Designing a minibinder for a Mycobacteriales antitoxin

The target is the antitoxin Xre/MbcA/ParS-like toxin-binding domain-containing protein from Mycobacteriales.

Target sequence: MAADDPLSQQRVLFLADVFSRAQLAKWIGVSPSQTSRWASGEERPGPAAAPALIDLEHVYSRARLVWGGDSARIWMESANAFLGGARPLDVLLTDGPARVLQALDAEMWGGAA

Starting binder sequence: SYKELAKKMVEYAIEVMKKEPEIKKLLEEMLKKLENGEVPDEIIEEFLSKSLFDQIVFVMKYLS

Here is the predicted structure of the unmutated complex.
Amino acid sequence: MAADDPLSQQRVLFLADVFSRAQLAKWIGVSPSQTSRWASGEERPGPAAAPALIDLEHVYSRARLVWGGDSARIWMESANAFLGGARPLDVLLTDGPARVLQALDAEMWGGAA
Amino acid sequence: SYKELAKKMVEYAIEVMKKEPEIKKLLEEMLKKLENGEVPDEIIEEFLSKSLFDQIVFVMKYLS
């Protein structure tokens, strides 16, 4: 079940390169050493962390196509009017990716509503 | 369009998987199929519902 992610290590390496291991660890709520073990493949993320890693990667990769990488990170950490002044990062980690992806779609196509 | 977004996601996946030649080759094949109109819209929509790394896994299964 959880072991069905054949690219688990690659996902962590991707995120750590984008956000650093320390920042990723802080957001997920784990130690930097645990993040390093995920990156090396020594350990897989547990059921509490894996969904958040997937959600982070999902939103960032879509934001990356709208803006350059630095702008995508800044967007995720900045107060957002479509999210009622909340940061996309915070909404993502508490509520999942759906509303954040809607906010990105609004930015991409100018949002009719 | 969704087809254009799918092509951009696959191109990004190729860049991300540049050190994985076997996976990169499958992604390049998927890109050609998208360019040639050989991927049904239902498959494109399913692909786009996934995160980048889940899209890569999806391509591996679709072309296997």

Every structure and outcome here reflects how a predictive model sees the interface, and none is a laboratory measurement.

Problem: What do Y12->R in the binder's helix 1 and F53->L in helix 4 do to the starting design?

Solution: Predicted affinity falls sharply, and no reliable complex emerges. Y12 normally lies against target F14, S61 and R64, while F53 nestles among target L7, Q10, R11, F14 and E57. Losing either ring, or bringing a positive charge near target R64, could be responsible. The starting design remains the running best.

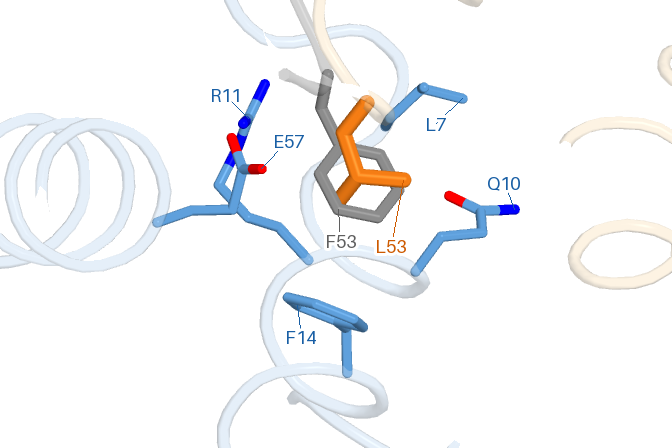
F53->L, with the old side chain in gray, the new one in orange, and target L7, Q10, R11, F14 and E57 in blue. These views use one predicted model apiece and draw its polar contacts as dashes; the discussion ignores those that don't recur across predictions.

Problem: How does the binder fare with S51->P in the loop before helix 4 and L52->V beside it?

Solution: Computed binding goes down, so neither is kept. Proline lacks the hydroxyl of S51 and loses its hydrogen bond to target E57, while the shorter valine no longer reaches target F14. Backbone hydrogen bonds from binder L48 to target R62 and binder F53 to target E57 also disappear.

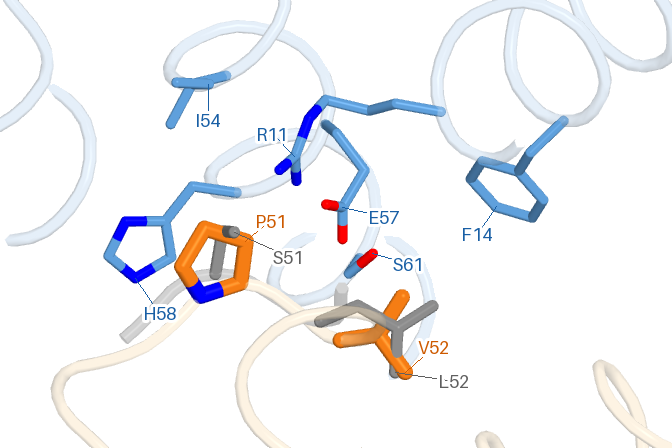
S51->P and L52->V near target F14, E57, H58 and S61.

Problem: What follows from reversing a charge in helix 1 with E11->K?

Solution: Predicted affinity is essentially unchanged. Neither side chain makes lasting contact with the target, which probably explains the indifference. The starting design stays.

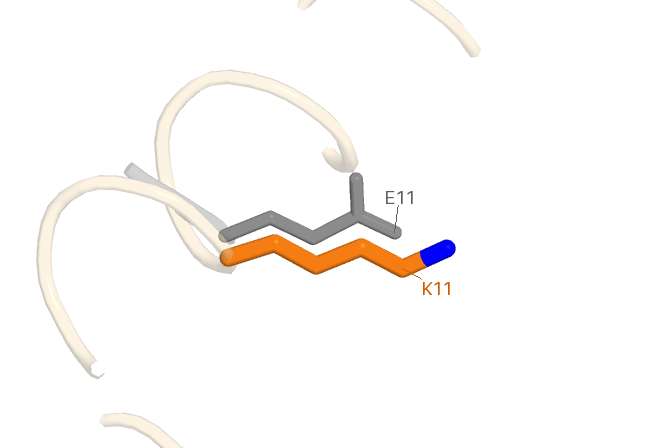
E11->K, with no target residue near enough to show.

Problem: What happens when Y12->M is paired with L52->F?

Solution: Predicted affinity rises, and this becomes the running best. M12 gives up the tyrosine's contact with target F14, keeps target S61 and R64, and adds L65. F52 has the same partners as the leucine, target F14 and S61, and the same backbone bond to target E57. Flexible methionine may suit the target's leucine, and a ring at 52 may cover F14 more fully.

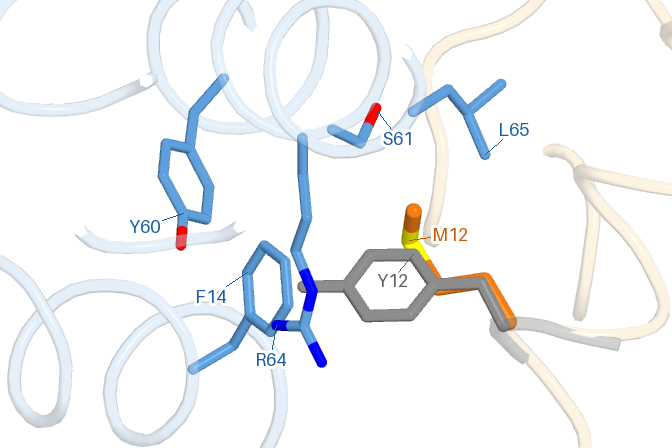
Y12->M among target F14, Y60, S61, R64 and L65.

Problem: How do L5->Y in helix 1 and V57->I in helix 4 affect the running best?

Solution: Together they are expected to help, and both are carried forward. Binder L5 only grazes target R62 and L65, whereas tyrosine hydrogen-bonds to the first and rests against the second. I57 brings a slightly larger nonpolar group to the same target residues, P6 and L7. Binder K50 also gains a backbone hydrogen bond to target R62. Either substitution could account for the gain.

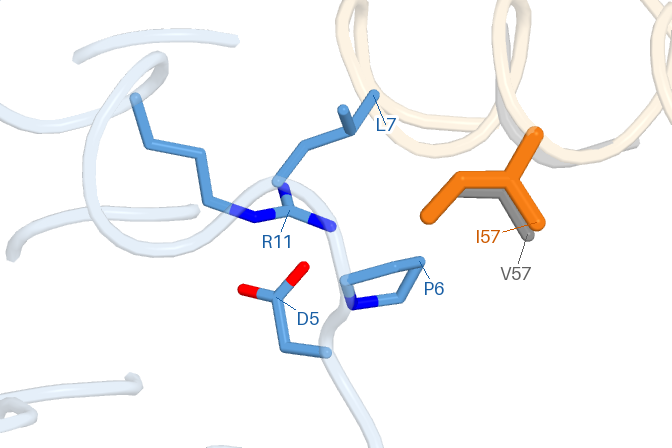
V57->I beside target D5, P6, L7 and R11.

Problem: What comes of combining Y5->D, I56->L and I57->F?

Solution: Computed binding drops steeply, and the binder cannot be placed with confidence. Aspartate removes the ring that meets target L65, while the other substitutions reshape the side chains lying on the target's P6 and L7 patch. Lost packing and crowding are both plausible, and none of the changes is kept.

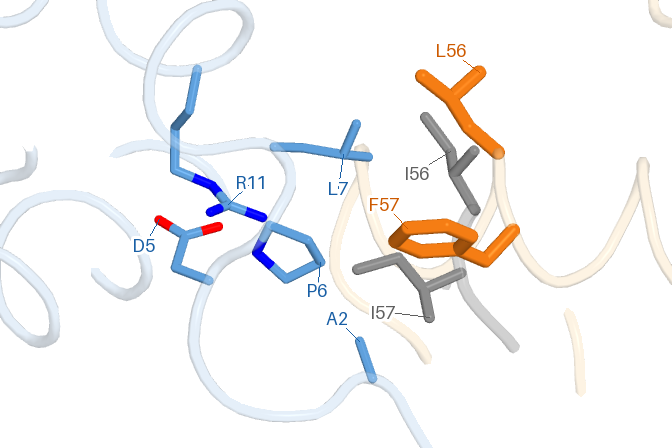
I56->L and I57->F near target A2, D5, P6, L7 and R11.

Problem: What if the loop substitutions E20->G and S51->A accompany F52->W?

Solution: The set is predicted to be very harmful and is discarded, with no dependable pose to inspect. Binder E20 only brushes target Q10, but alanine cannot replace the serine's hydrogen bond to target E57, and tryptophan may be too bulky for the space by target F14 and S61.

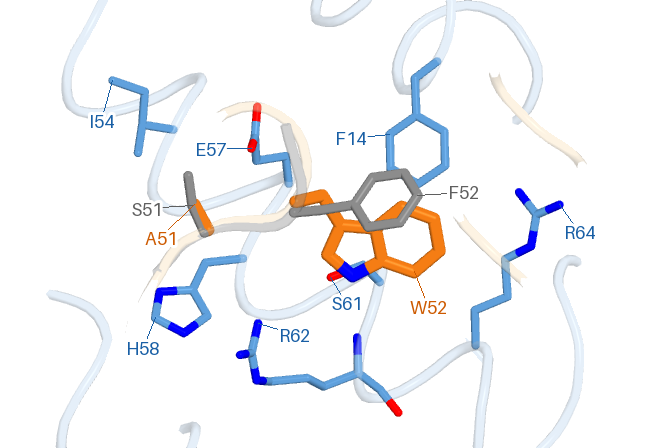
F52->W and S51->A, laid onto the earlier design's pose, near target F14, E57, H58 and S61.

Problem: How does the design respond to L48->E in helix 3, along with F53->E and I56->V?

Solution: Predicted affinity falls far below the running best, and the pose becomes uncertain. A charge now replaces the ring that fits between target L7 and F14, close to target E57, which could repel it. Valine may also reach target L7 less well, and changing binder L48 could disturb its backbone bond to target R62.

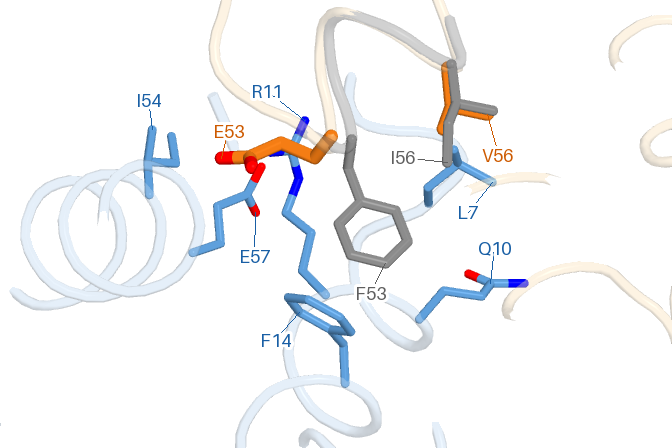
F53->E and I56->V, laid onto the earlier design's pose, near target L7, Q10, R11, F14 and E57.

Problem: What is the effect of F52->E with F53->L?

Solution: This pair is expected to hurt badly and gives no trustworthy complex. In the running best, both rings touch target F14 and both backbones hydrogen-bond to target E57. Removing the rings and adding an acid probably undermines the packing that seats helix 4.

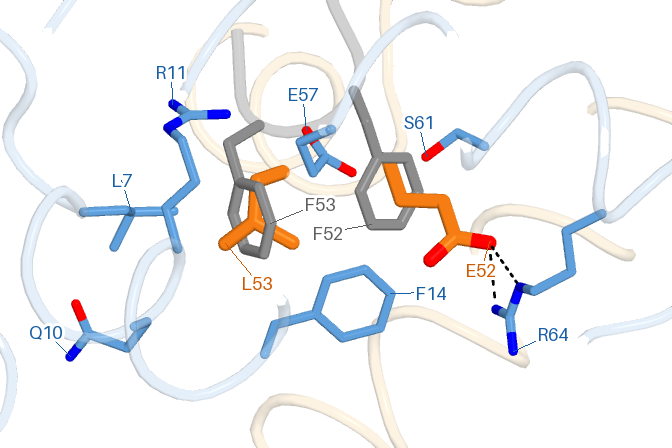
F52->E and F53->L near target L7, R11, F14, E57 and S61.

Problem: What does restoring the original tyrosine, M12->Y, do on its own?

Solution: Computed binding goes down, so methionine stays. Tyrosine regains target F14 and keeps R64 but loses S61 and L65, and the backbone bond from binder K50 to target R62 vanishes. This trial isolates position 12 and suggests that fitting along target S61 and L65 is worth more here than reaching F14.

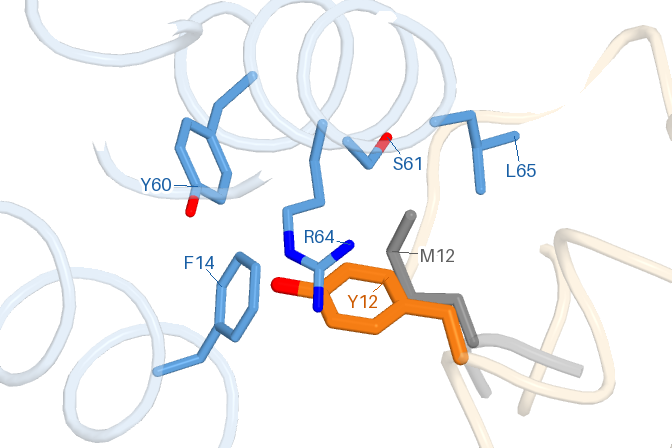
M12->Y among target F14, Y60, S61, R64 and L65.

Problem: Where do F53->Q and I57->F take the design?

Solution: Predicted affinity plunges, with no convincing placement of the binder. Glutamine is uncharged, but its polar amide is probably a poor substitute for a ring against target L7 and F14. Phenylalanine at 57 may also crowd target P6 and L7, so the cause remains open.

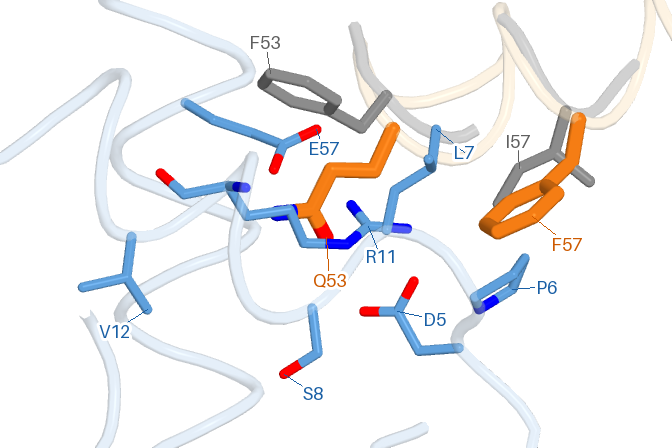
F53->Q and I57->F, laid onto the earlier design's pose, near target P6, L7, R11 and E57.

Problem: What about Y5->L and E15->I in helix 1, together with F53->E?

Solution: Computed binding goes far down, and the pose is unresolved. Binder E15 has no stable target partner. Likelier causes are the acid placed near target E57, the missing ring at 53, and the loss of the tyrosine hydroxyl available to target R62.

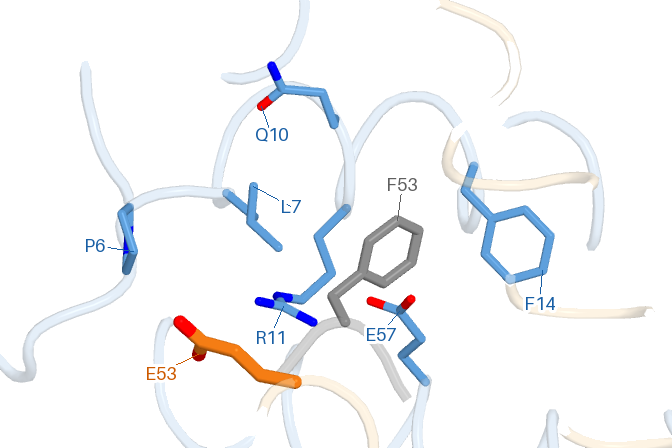
F53->E among target P6, L7, Q10, R11, F14 and E57.

Problem: How does Y5->L fare when its partner is F53->L?

Solution: This too is predicted to be very harmful, leaving no credible pose. Earlier designs dock with leucine at binder position 5, so suspicion falls mainly on position 53. Leucine is nonpolar but may be too small to fill the space between target L7, Q10, R11 and F14.

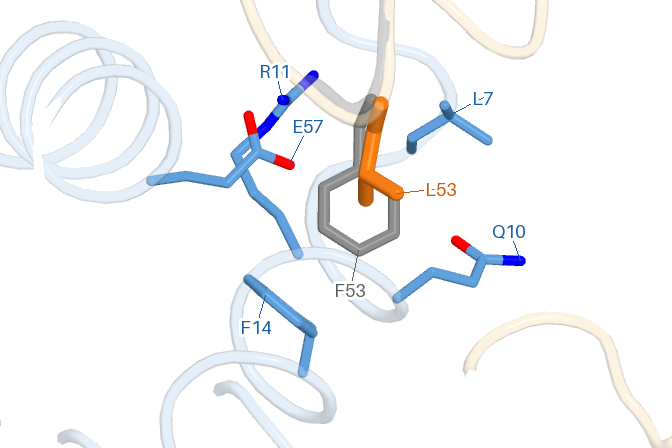
F53->L among target L7, Q10, R11, F14 and E57.

Problem: What does removing a charge from helix 4 with D54->N do?

Solution: Predicted affinity rises, giving a new running best. The salt bridge to target R11 becomes a hydrogen bond, so the partner is retained without the charge. Binder D54 lies near target D5 in the starting model, and a neutral amide may ease repulsion there, although that proximity is not evident just before this substitution.

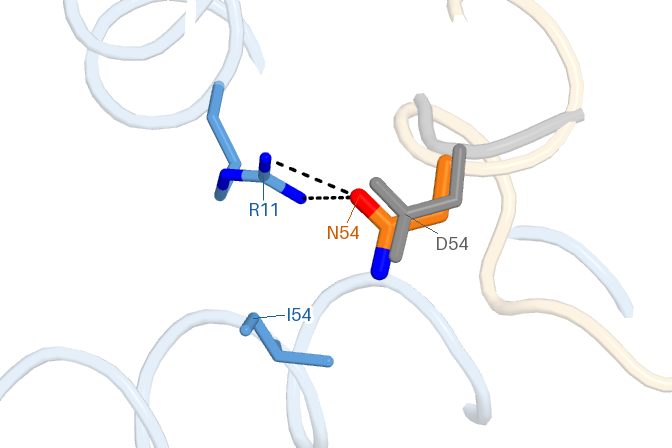
D54->N beside target R11 and I54.

Problem: What results from V10->I and E11->K in helix 1, plus I23->V in helix 2?

Solution: Computed binding goes up, and all three join the running best. Binder positions 10 and 11 have no persistent target contact before or after, and position 23 merely loses a faint touch on target L7. The contacts do not explain this gain.

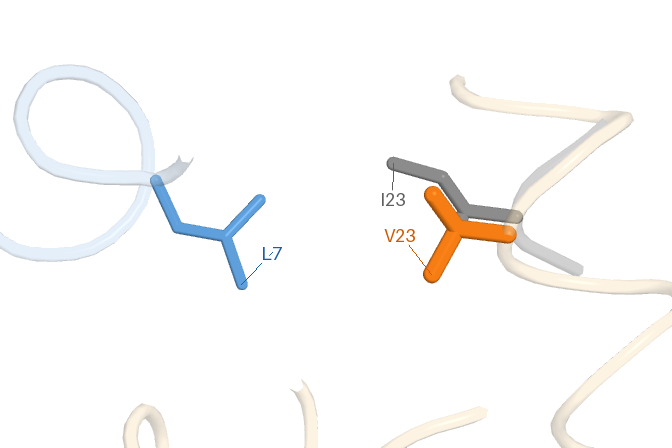
I23->V near target L7.

Problem: What happens with K50->A, in the loop between helices 3 and 4?

Solution: The substitution is expected to hurt severely, and the binder has no reliable pose, so lysine stays. K50 bonds to target R62 through its backbone, which alanine also has, so that contact alone cannot explain the loss. The lysine may support the loop's shape or contribute through its charge.

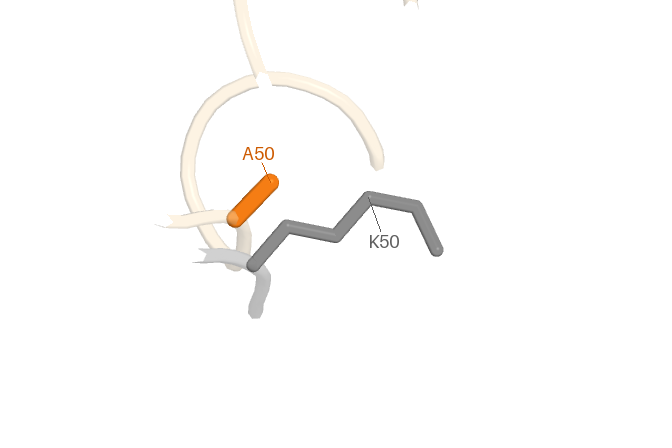
K50->A, with no target residue close enough to draw.

Problem: How do L48->F, F52->V and F53->M work together?

Solution: Predicted affinity falls, and the set is dropped. V52 and M53 keep the partners of the rings they replace, and F48 adds packing against target R62, L65 and M108. New hydrogen bonds form to target H58, S61 and M108, while binder M12 loses target S61 and binder K50 loses its bond to target R62. Those losses, or a looser fit at 52 and 53, may outweigh the additions.

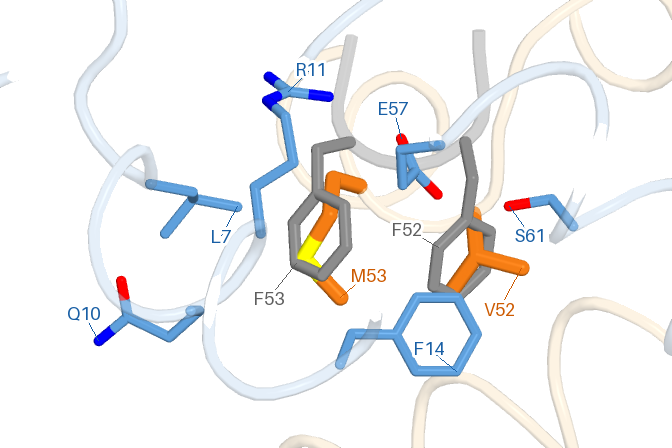
F52->V and F53->M near target L7, Q10, R11, F14, E57 and S61.

Problem: What does K50->G do in the binder's loop?

Solution: Computed binding goes down sharply, and the running best is unchanged. G50 makes no lasting target contact, binder L48 loses its backbone bond to target R62, and binder F52 leaves target F14, although binder M60 now meets target L7. As with alanine, removing the lysine may alter the loop that positions the neighboring helices.

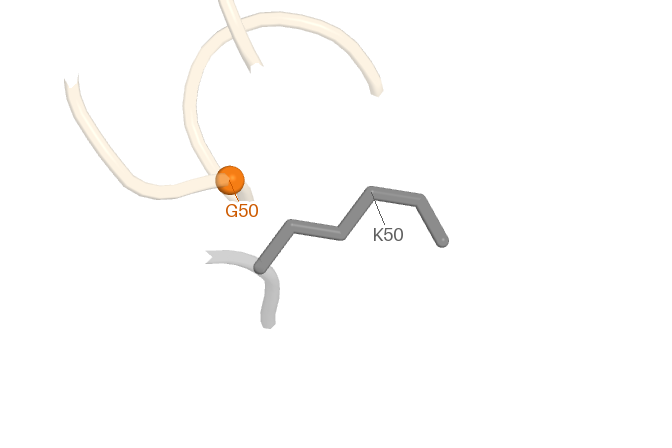
K50->G, with no target residue near enough to appear.

The best design overall carries L5->Y, V10->I, E11->K, Y12->M, I23->V, L52->F, D54->N and V57->I. Its predicted binding is far better than the start's, and its interface is modelled with confidence.

Final binder sequence: SYKEYAKKMIKMAIEVMKKEPEVKKLLEEMLKKLENGEVPDEIIEEFLSKSFFNQIIFVMKYLS

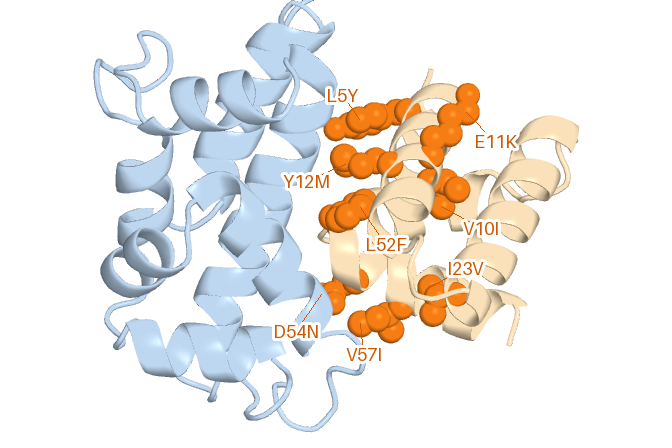
The final complex, with the target in pale blue, the binder in pale orange, and side chains that differ from the start as orange spheres.

The predictions favor phenylalanines at binder positions 52 and 53, covering target F14 while their backbones bond to target E57. Every trial replacing F53 lowers predicted affinity, though none changes it alone. Isoleucines at 56 and 57 suit the target's P6 and L7 patch, and neutral N54 is preferred to aspartate beside target R11.

In helix 1, the favored binder gathers Y5, K8, M9 and M12 around target L65, with flexible methionine preferred to tyrosine at 12. Y5 keeps this packing in the final model, though its hydrogen bond to target R62 is no longer evident. Polar support comes from binder S51 bonding to target E57, binder E20 to target Q10, and the backbones of binder L48 and K50 to target R62.

The predictions argue most directly against trimming K50 to alanine or glycine. From combined substitutions, they also disfavor leucine or polar residues at 53, valine, glutamate or tryptophan at 52, phenylalanine at 57, and losing the hydroxyl at 51.